Substitutions in an antibody Fv against head decoration protein D

The binder covers a surface of short helices, strands and loops, where hydrophobic side chains lie among charged ones. The target is bacteriophage lambda head decoration protein D from Desulfovibrio, possibly a single domain of it.

Target sequence: MSKVTAHSYEFGLRFSELVIHEIDTRYSREKVMLAASCGDLGFGTVLTRDADGNYTALKEADGTLGDAKAVLIQTAPNADAPQEVTVLRGYAIINKNKLLFDSSVVKKDEAVQALHDLGFAIRAIEEVEDDV

Starting Fv: VH: QVQLVQSGAEVKKPGASVKVSCKASGYSLEDSSVNWMRQAPGQGLEWMGWIIELFRITKYADKFQGRVTFTLDTSISTAYMELSRLRSDDTAVYYCARAEVMGDYIDYWGQGTLVTVSS VL: DVVMTQSPLSLPVTLGQPASISCRSSQSVLDDYGNIRLHWYLQKPGQSPQLLIYKASNRFSGVPDRFSGSGSGTDFTLKISRVEAEDVGVYYCMQDRGFPYTFGQGTKLEIK

Modelled complex:
């Protein structure tokens, strides 16, 4: 119980830092399949959907950004088989400072605009600033 | 202060359309939904749906799907409700009302617009 | 649809006395965040509705503290500790847990 409670508390804090508001979880959330062998994905990872309908981290190659389609709202360890995960698909207010991008992504503002076009509302909510 | 001011009363014939405007002041449409309700004479309140600028989404109650359209013109802070193929039982006072997205409940209402449908 | 049932539908009250209005929902109105999606409105004669209580028990800004809301599950109550002349009108409960949003039939409060 205590170990499970500690993990649940940590997920709750990450969720509330990323997700400011949801219109209705039946609209904003979706269960999708992550592709096999897509790496360890963290909470808040911006995802794309491949031709088979499986989700992977959004990537950028040769100056071309993929299509942002969802935001992961759990952690997902790398797995040898496709795994079911819960994502936000839109209709939620999210803090863009808590989004995670694959290291290949340079055009983050374009990814944020693509999420906005899907029905996300994206805000920059500043934490208490230690350096200022 | 928050205020919603609606267009004036209308008299329509069956089969026509009506478009009711709702001008918002004292707040930003970007942070709120606009809900539409109606109240037939001597009757209770009926929710027709909402439009939420922040998420660019509209929801219509199933009863009105296919006959009602909600739009926004954010440049003049005005919401519109258009109801087509009017019937006599569409005679009602139509209300717009606000819900802040963050607070998430309907709080301020317009003054109402009487639409009378008679042959 | 979630059906909202109010009782009584007519509520004559002596000025200065308490009043109580019941609202029952046909389904739970508790959302995934733990909010009770139940609200109370007053429509005074000739006016548009005004919010009194949101999320079952929270008084809206400017609403006198003689108004209070309570309840859980499917049973909710609006109380007025001492009715004043300005409290006359029709009281509606409303749920926004599920689509379509629905109102109770209304309770007409009047002074005897």
């Amino acid at each position: 119980m205590s170990k499970v409670t500690a993990h649940s508390y940590e997920f709750g804090l990450r969720f509330s830092e990323l997700v400011i508001h949801e219109i209705d979880t039946r609209y904003s959330r979706e269960k999708v399949m992550l592709a096999a062998s897509c790496g360890d994905l963290g909470f808040g990872t911006v995802l794309t959907r491949d031709a088979d309908g499986n989700y992977t981290a959004l990537k950028e190659a040769d100056g071309t950004l993929g299509d942002a389609k969802a935001v992961l709202i759990q952690t997902a360890p790398n797995a040898d088989a496709p795994q079911e995960v819960t994502v936000l698909r839109g209709y939620a207010i999210i803090n863009k400072n808590k989004l995670l991008f694959d290291s290949s992504v340079v055009k983050k503002d374009e990814a944020v605009q693509a999420l906005h076009d899907l029905g996300f509302a994206i805000r920059a909510i500043e934490e208490v600033e230690d350096d200022v | 202060q928050v205020q919603l001011v609606q267009s004036g009363a209308e008299v329509k014939k069956p089969g026509a359309s009506v478009k009711v405007s709702c001008k918002a002041s004292g707040y930003s449409l970007e942070d709120s939904s606009v809900n539409w309700m109606r109240q037939a004479p001597g009757q209770g309140l009926e929710w027709m749906g909402w439009i939420i600028e922040l998420f660019r989404i509209t929801k219509y109650a199933d009863k009105f799907q296919g006959r009602v359209t909600f739009t926004l013109d954010t440049s003049i802070s005005t919401a519109y409700m258009e109801l087509s193929r009017l019937r006599s039982d569409d005679t009602a006072v139509y209300y717009c009302a606000r819900a802040e997205v963050m607070g998430d409940y309907i709080d301020y209402w317009g003054q109402g617009t009487l639409v009378t449908v008679s042959s | 649809d979630v059906v909202m049932t109010q009782s009584p539908l007519s509520l004559p009250v002596t000025l200065g006395q308490p009043a109580s209005i019941s609202c029952r929902s046909s389904q739970s109105v508790l959302d995934d965040y733990g909010n009770i999606r139940l609200h109370w409105y007053l429509q005074k004669p000739g006016q548009s509705p005004q919010l009194l209580i949101y999320k079952a028990s929270n008084r809206f800004s400017g609403v006198p503290d003689r108004f209070s809301g309570s309840g859980s599950g499917t049973d909710f109550t609006l109380k007025i500790s001492r009715v004043e002349a300005e409290d006359v009108g029709v009281y509606y409960c409303m749920q926004d847990r599920g689509f379509p949003y629905t109102f109770g039939q209304g309770t007409k409060l009047e002074i005897k």

Every structure here is modelled, and every binding effect is predicted from those models, not measured. Numbering runs sequentially along each chain, without an antibody scheme. Each mutant is compared with the parent sequence, the best design up to that point.

Mutant 1. What does heavy-chain M102I do together with light-chain Y33L/R97M/G98R? Prediction: a large loss of binding. In the parent, heavy-chain M102 touches target I20, while light-chain Y33 lies against target F15 and hydrogen-bonds to target E22. Leucine cannot make that bond, and light-chain R98 may repel target R26, but the mutant cannot be placed reliably enough to check.

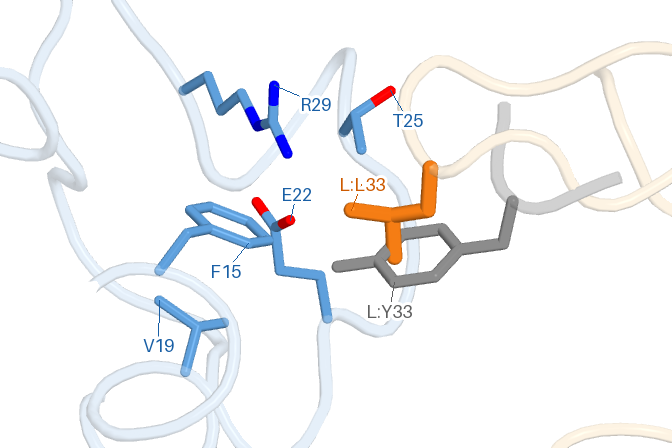
Light-chain Y33L, with the old side chain gray, the new one orange, and target residues including F15 and E22 blue. Here and below, any dashes link polar atoms that lie close in one sampled model; only those that persist from model to model count as bonds in the text.

Mutant 2. How does heavy-chain L54I/I57P/M102Y fare? Prediction: affinity is much lower. In CDR-H2 of the parent, L54 rests on target I93 and A121, and I57 on target Y91. Altered branching and a proline could distort this hydrophobic loop, though the new contacts are uncertain.

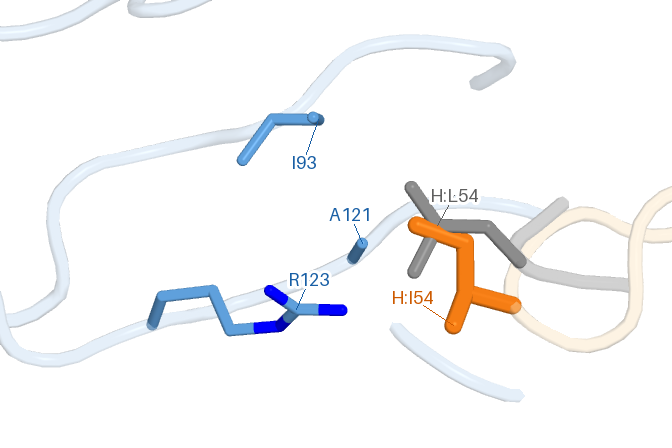
Heavy-chain L54I beside target I93, A121 and R123.

Mutant 3. What follows from heavy-chain F55W/R56Y/D104L with light-chain Y33F? Prediction: binding is greatly reduced. Heavy-chain F55 normally sits among target I23, Y91, A92, I93 and A121, and heavy-chain R56 hydrogen-bonds to target H116 and the F120 backbone. No dependable complex emerges. Tryptophan may be too bulky, and light-chain F33 lacks the hydroxyl that bonds to target E22.

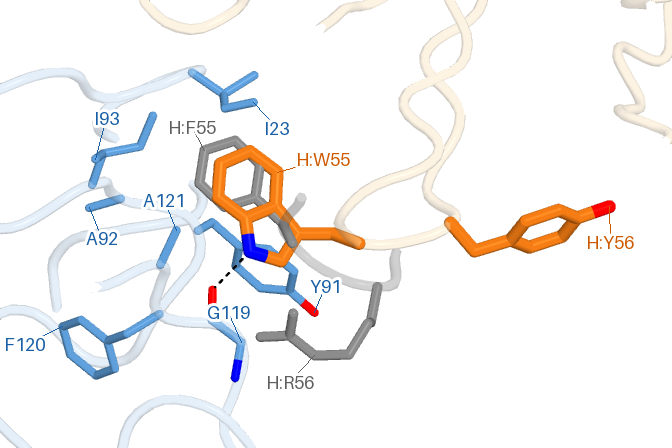
Heavy-chain F55W/R56Y near target I23, Y91, I93 and F120.

Mutant 4. What about heavy-chain F55V/R56L with light-chain R97Q/F99M? Prediction: a far weaker binder, with no settled position on the target. Two contacting rings disappear, including light-chain F99 against target Y27, along with the hydrogen-bonding side chain of heavy-chain R56. Any of these losses could contribute.

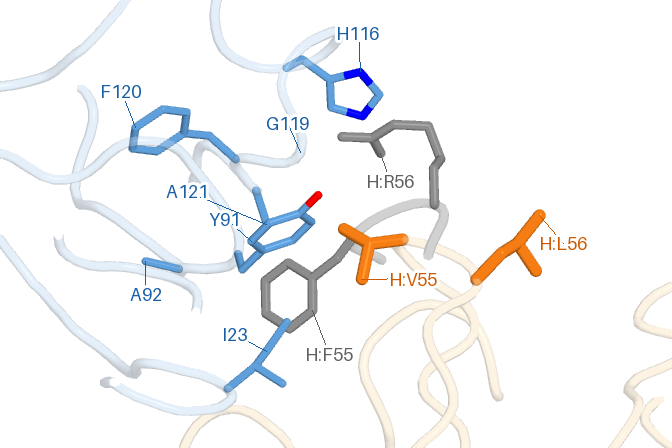
Heavy-chain F55V/R56L with target I23, Y91, H116 and F120.

Mutant 5. Does light-chain D32L/R97K change binding? Prediction: it is reduced. Light-chain D32 in CDR-L1 hydrogen-bonds to target T25, which a leucine side chain cannot do, while lysine retains the positive charge that sits near target R26 in the parent. The missing bond is a possible cause, but the bound geometry is unresolved.

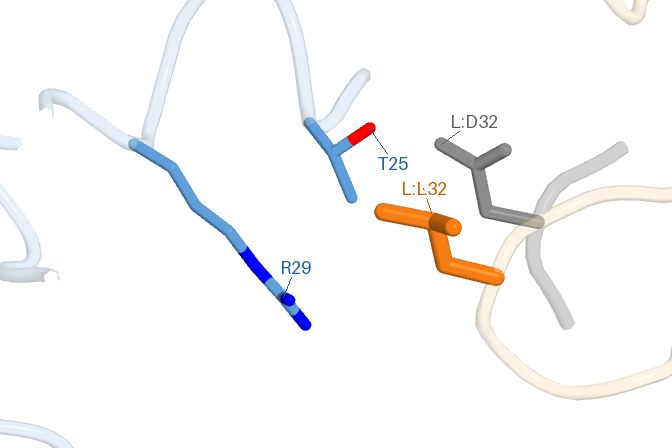
Light-chain D32L next to target T25 and R29.

Mutant 6. What is the effect of heavy-chain D31E/I52V/F55V/V101S? Prediction: lower affinity. In the parent, heavy-chain D31 forms a salt bridge with target R123, heavy-chain I52 and F55 cover target I23, and heavy-chain V101 meets target H21. Smaller side chains may leave this surface poorly filled, although no trustworthy model shows it.

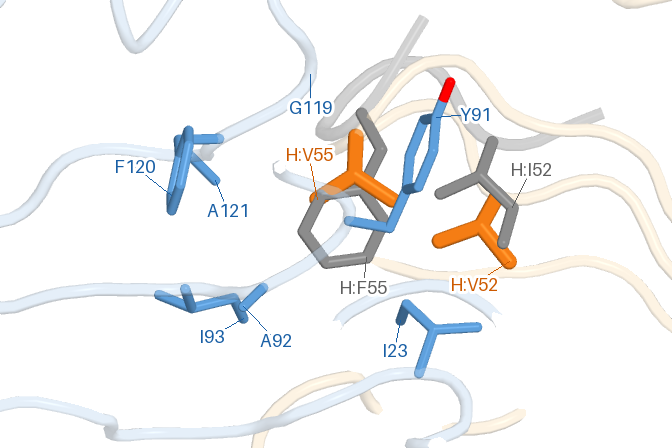
Heavy-chain I52V/F55V around target I23, Y91 and I93.

Mutant 7. How does heavy-chain I57M/G103K/I106V with light-chain G98D compare? Prediction: a gain in binding, and this becomes the parent sequence. Heavy-chain M57 keeps the contact with target Y91 and also reaches target Y27. Light-chain D98 forms a salt bridge with target R26, which glycine only grazes. Both plausibly help, though neither is tested alone. Heavy-chain positions 103 and 106 make no lasting contact, and heavy-chain V101 loses its packing against target H21.

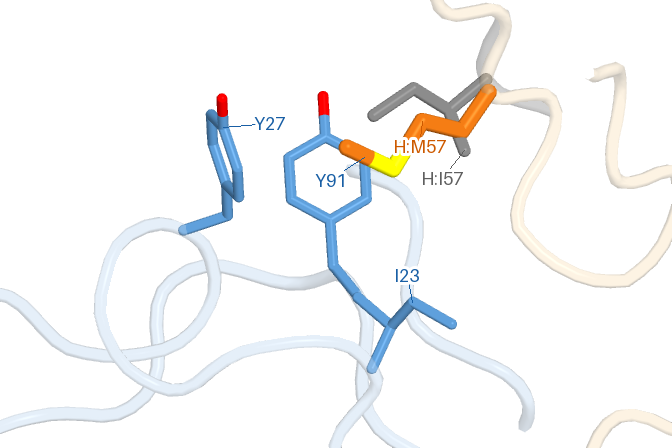
Heavy-chain I57M among target I23, Y27 and Y91.

Mutant 8. What happens with heavy-chain V101H/K103S and light-chain Y33D/D98Q? Prediction: affinity is far lower. Glutamine cannot keep the salt bridge to target R26, and light-chain D33 would bring a negative charge toward target E22. These remain inferences, since the mutant's placement is unclear.

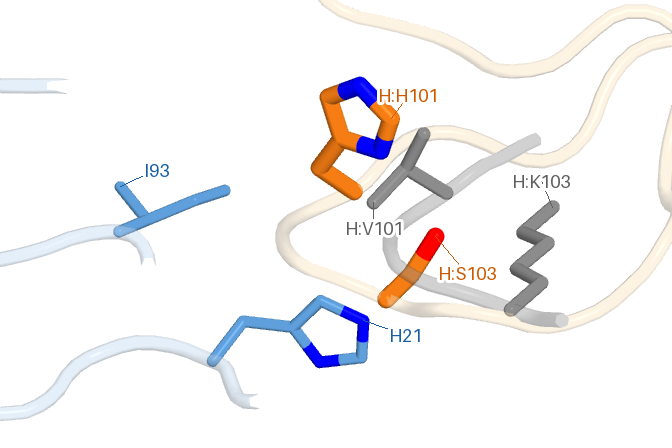
Heavy-chain V101H/K103S with target H21 and I93.

Mutant 9. Where does heavy-chain E53R/M102I/D104S with light-chain F99P lead? Prediction: binding is essentially unchanged, so the parent stays. Heavy-chain I102 adds target I93 to methionine's contact with target H21, and heavy-chain R56 gains a salt bridge to target D117. However, light-chain P99 only skims target Y27, where phenylalanine packs. Gains and losses may cancel.

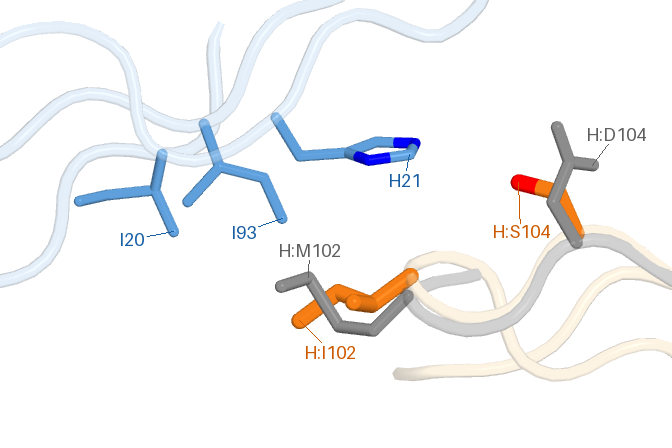
Heavy-chain M102I/D104S beside target I20, H21 and I93.

Mutant 10. What comes of heavy-chain L54N/K59D with light-chain D98S? Prediction: a large loss, with no convincing bound arrangement. Asparagine probably suits target I93 and A121 less well than leucine does. The substitutions also remove the heavy-chain lysine that hydrogen-bonds to target Y27 and the light-chain charge paired with target R26.

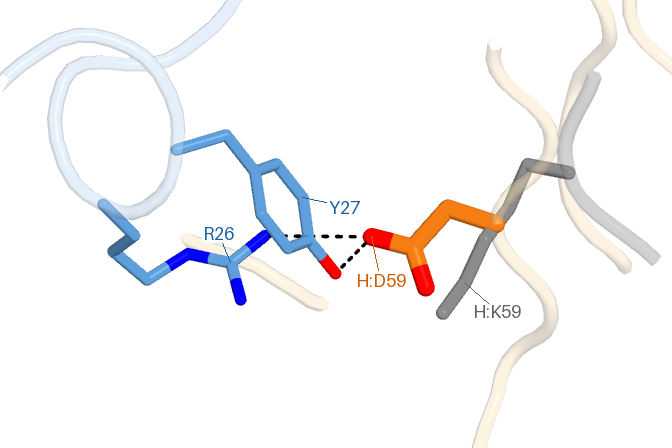
Heavy-chain K59D near target R26 and Y27.

Mutant 11. How does heavy-chain F55S behave with light-chain D98E/F99V? Prediction: it is expected to be a much weaker binder. Its contacts cannot be assigned with confidence. Glutamate preserves the negative charge, so the likelier cause is removal of the rings that lie against the target's I23 patch and Y27.

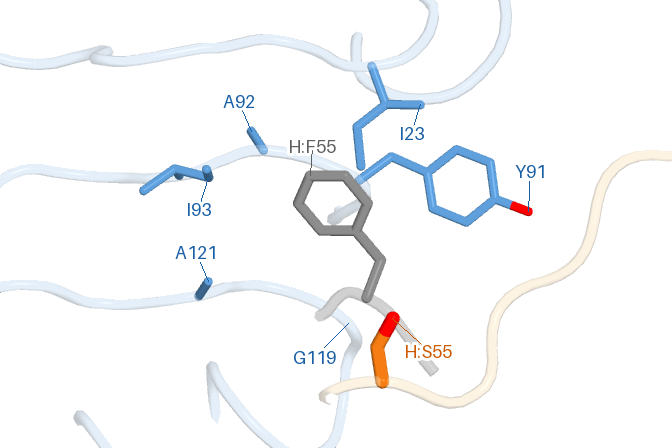
Heavy-chain F55S amid target I23, Y91, I93 and A121.

Mutant 12. What does heavy-chain M102I yield alongside light-chain D96N? Prediction: affinity is higher, and both substitutions enter the parent sequence. Isoleucine in CDR-H3 again reaches target I93 as well as H21, while light-chain position 96 has no stable contact before or after. The added packing may help, but an indirect effect of the asparagine cannot be excluded.

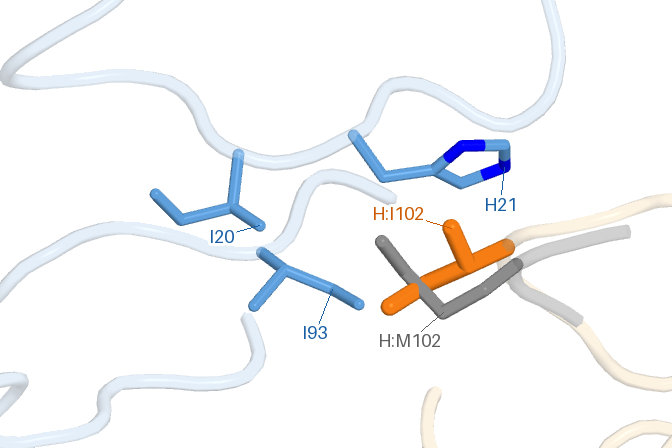
Heavy-chain M102I with target I20, H21 and I93.

Mutant 13. What results from heavy-chain M57K/D104Y with light-chain Y33D/R97L? Prediction: binding is sharply reduced. Heavy-chain K57 keeps target Y91 and bonds to the backbone of target L118, but gives up target Y27. Light-chain D33 loses tyrosine's contacts with target F15 and E22. These losses seem to outweigh both the new bond and the removal of a positive charge near target R26.

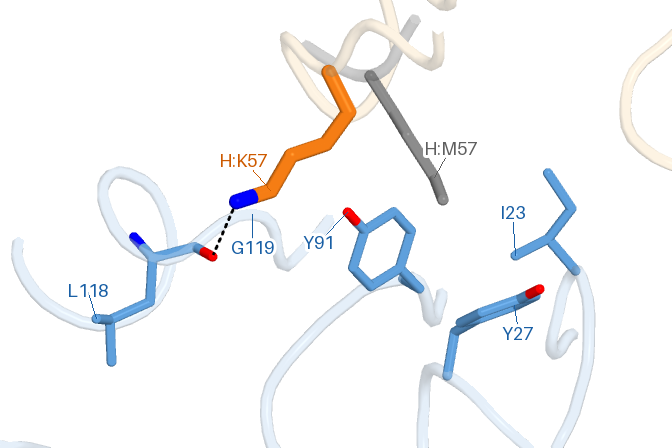
Heavy-chain M57K near target Y27, Y91 and L118.

Mutant 14. Does light-chain D32E/Y33K/R97H make a difference? Prediction: a weaker binder. Light-chain E32 still hydrogen-bonds to target T25, and light-chain H97 keeps the backbone bond to target R26. Light-chain K33 merely brushes target H21 and E22, suggesting that an opposite charge does not replace tyrosine's ring and hydroxyl.

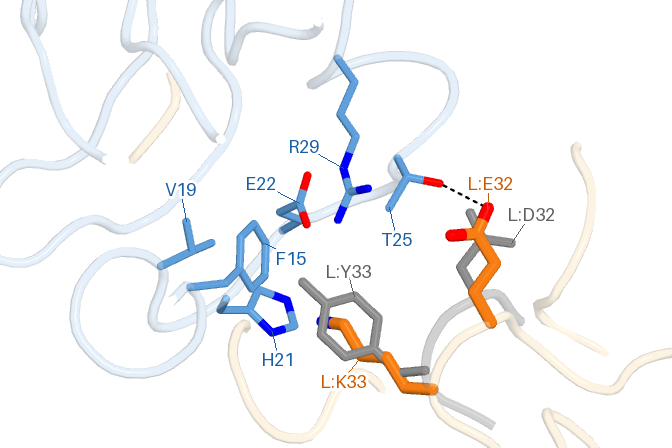
Light-chain D32E/Y33K with target F15, H21, E22 and T25.

Mutant 15. And heavy-chain I102H with light-chain R97Y? Prediction: a loss of affinity. Histidine makes only glancing contact where isoleucine packs against target H21 and I93. Tyrosine keeps the backbone bond to target R26 and removes a like charge, so looser heavy-chain packing is the more apparent explanation.

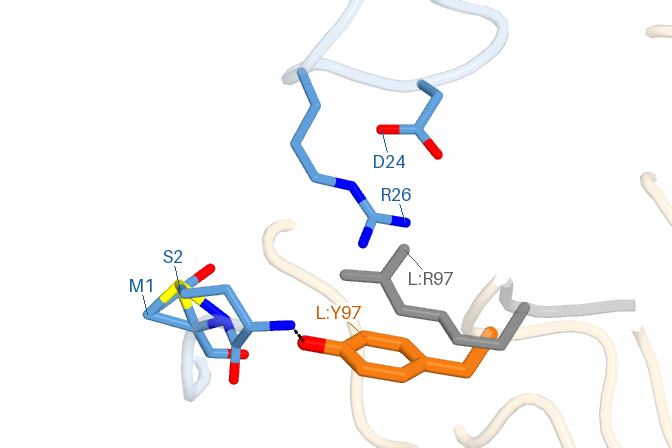
Light-chain R97Y beside target D24 and R26.

Mutant 16. How does heavy-chain S33A/V34T/D104S turn out? Prediction: binding is improved, and the substitutions are kept. Heavy-chain positions 33 and 34 in CDR-H1 make no persistent contact, and position 104 trades a faint touch on target I23 for one on target H21. Elsewhere, light-chain R97 gains a salt bridge to target D24. The direct contacts do not explain the gain, which may reflect a shift in the loops.

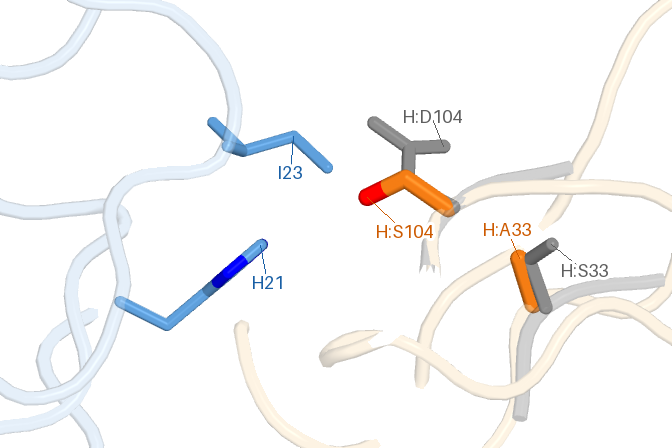
Heavy-chain S33A/D104S with target H21 and I23.

Mutant 16 is the best design overall, carrying heavy-chain S33A/V34T/I57M/M102I/G103K/D104S/I106V and light-chain D96N/G98D. Its predicted binding is far better than that of the starting Fv, and its interface is modelled with moderate confidence.

Final Fv: VH: QVQLVQSGAEVKKPGASVKVSCKASGYSLEDSATNWMRQAPGQGLEWMGWIIELFRMTKYADKFQGRVTFTLDTSISTAYMELSRLRSDDTAVYYCARAEVIKSYVDYWGQGTLVTVSS VL: DVVMTQSPLSLPVTLGQPASISCRSSQSVLDDYGNIRLHWYLQKPGQSPQLLIYKASNRFSGVPDRFSGSGSGTDFTLKISRVEAEDVGVYYCMQNRDFPYTFGQGTKLEIK

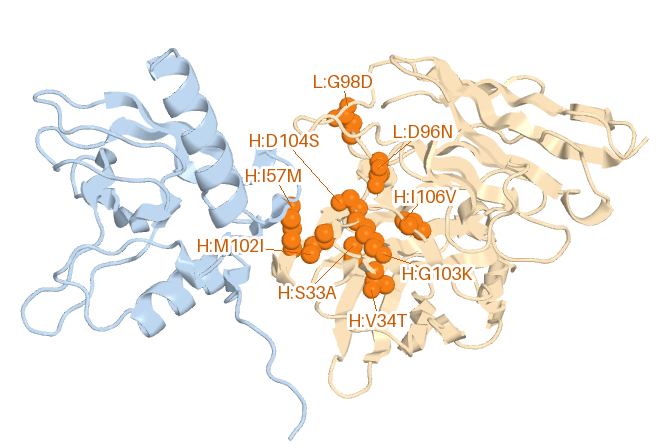
The whole final complex, with the target pale blue, the binder pale orange and side chains that differ from the start as orange spheres.

The predictions favor a hydrophobic core built on CDR-H2. Heavy-chain W50, I52 and F55 cover target I23, heavy-chain L54 and F55 meet target I93 and A121, and heavy-chain M57 spans target Y27 and Y91. Heavy-chain I102 and light-chain F99 add nonpolar packing on target I93 and Y27, respectively.

Around that core, they favor matched polar partners: aspartates at heavy-chain 31 and light-chain 98 for target R123 and R26, heavy-chain R56 for target H116 and F120, and heavy-chain K59 for target Y27. Light-chain R97 pairs with target D24, an acidic light-chain residue 32 with target T25, and light-chain Y33 with target E22.

Because substitutions always come in groups, advice on single positions is tentative. Still, the predictions argue against resizing heavy-chain F55, replacing light-chain Y33, removing the charge of light-chain D98, or putting polar side chains at heavy-chain 54, 57 and 102.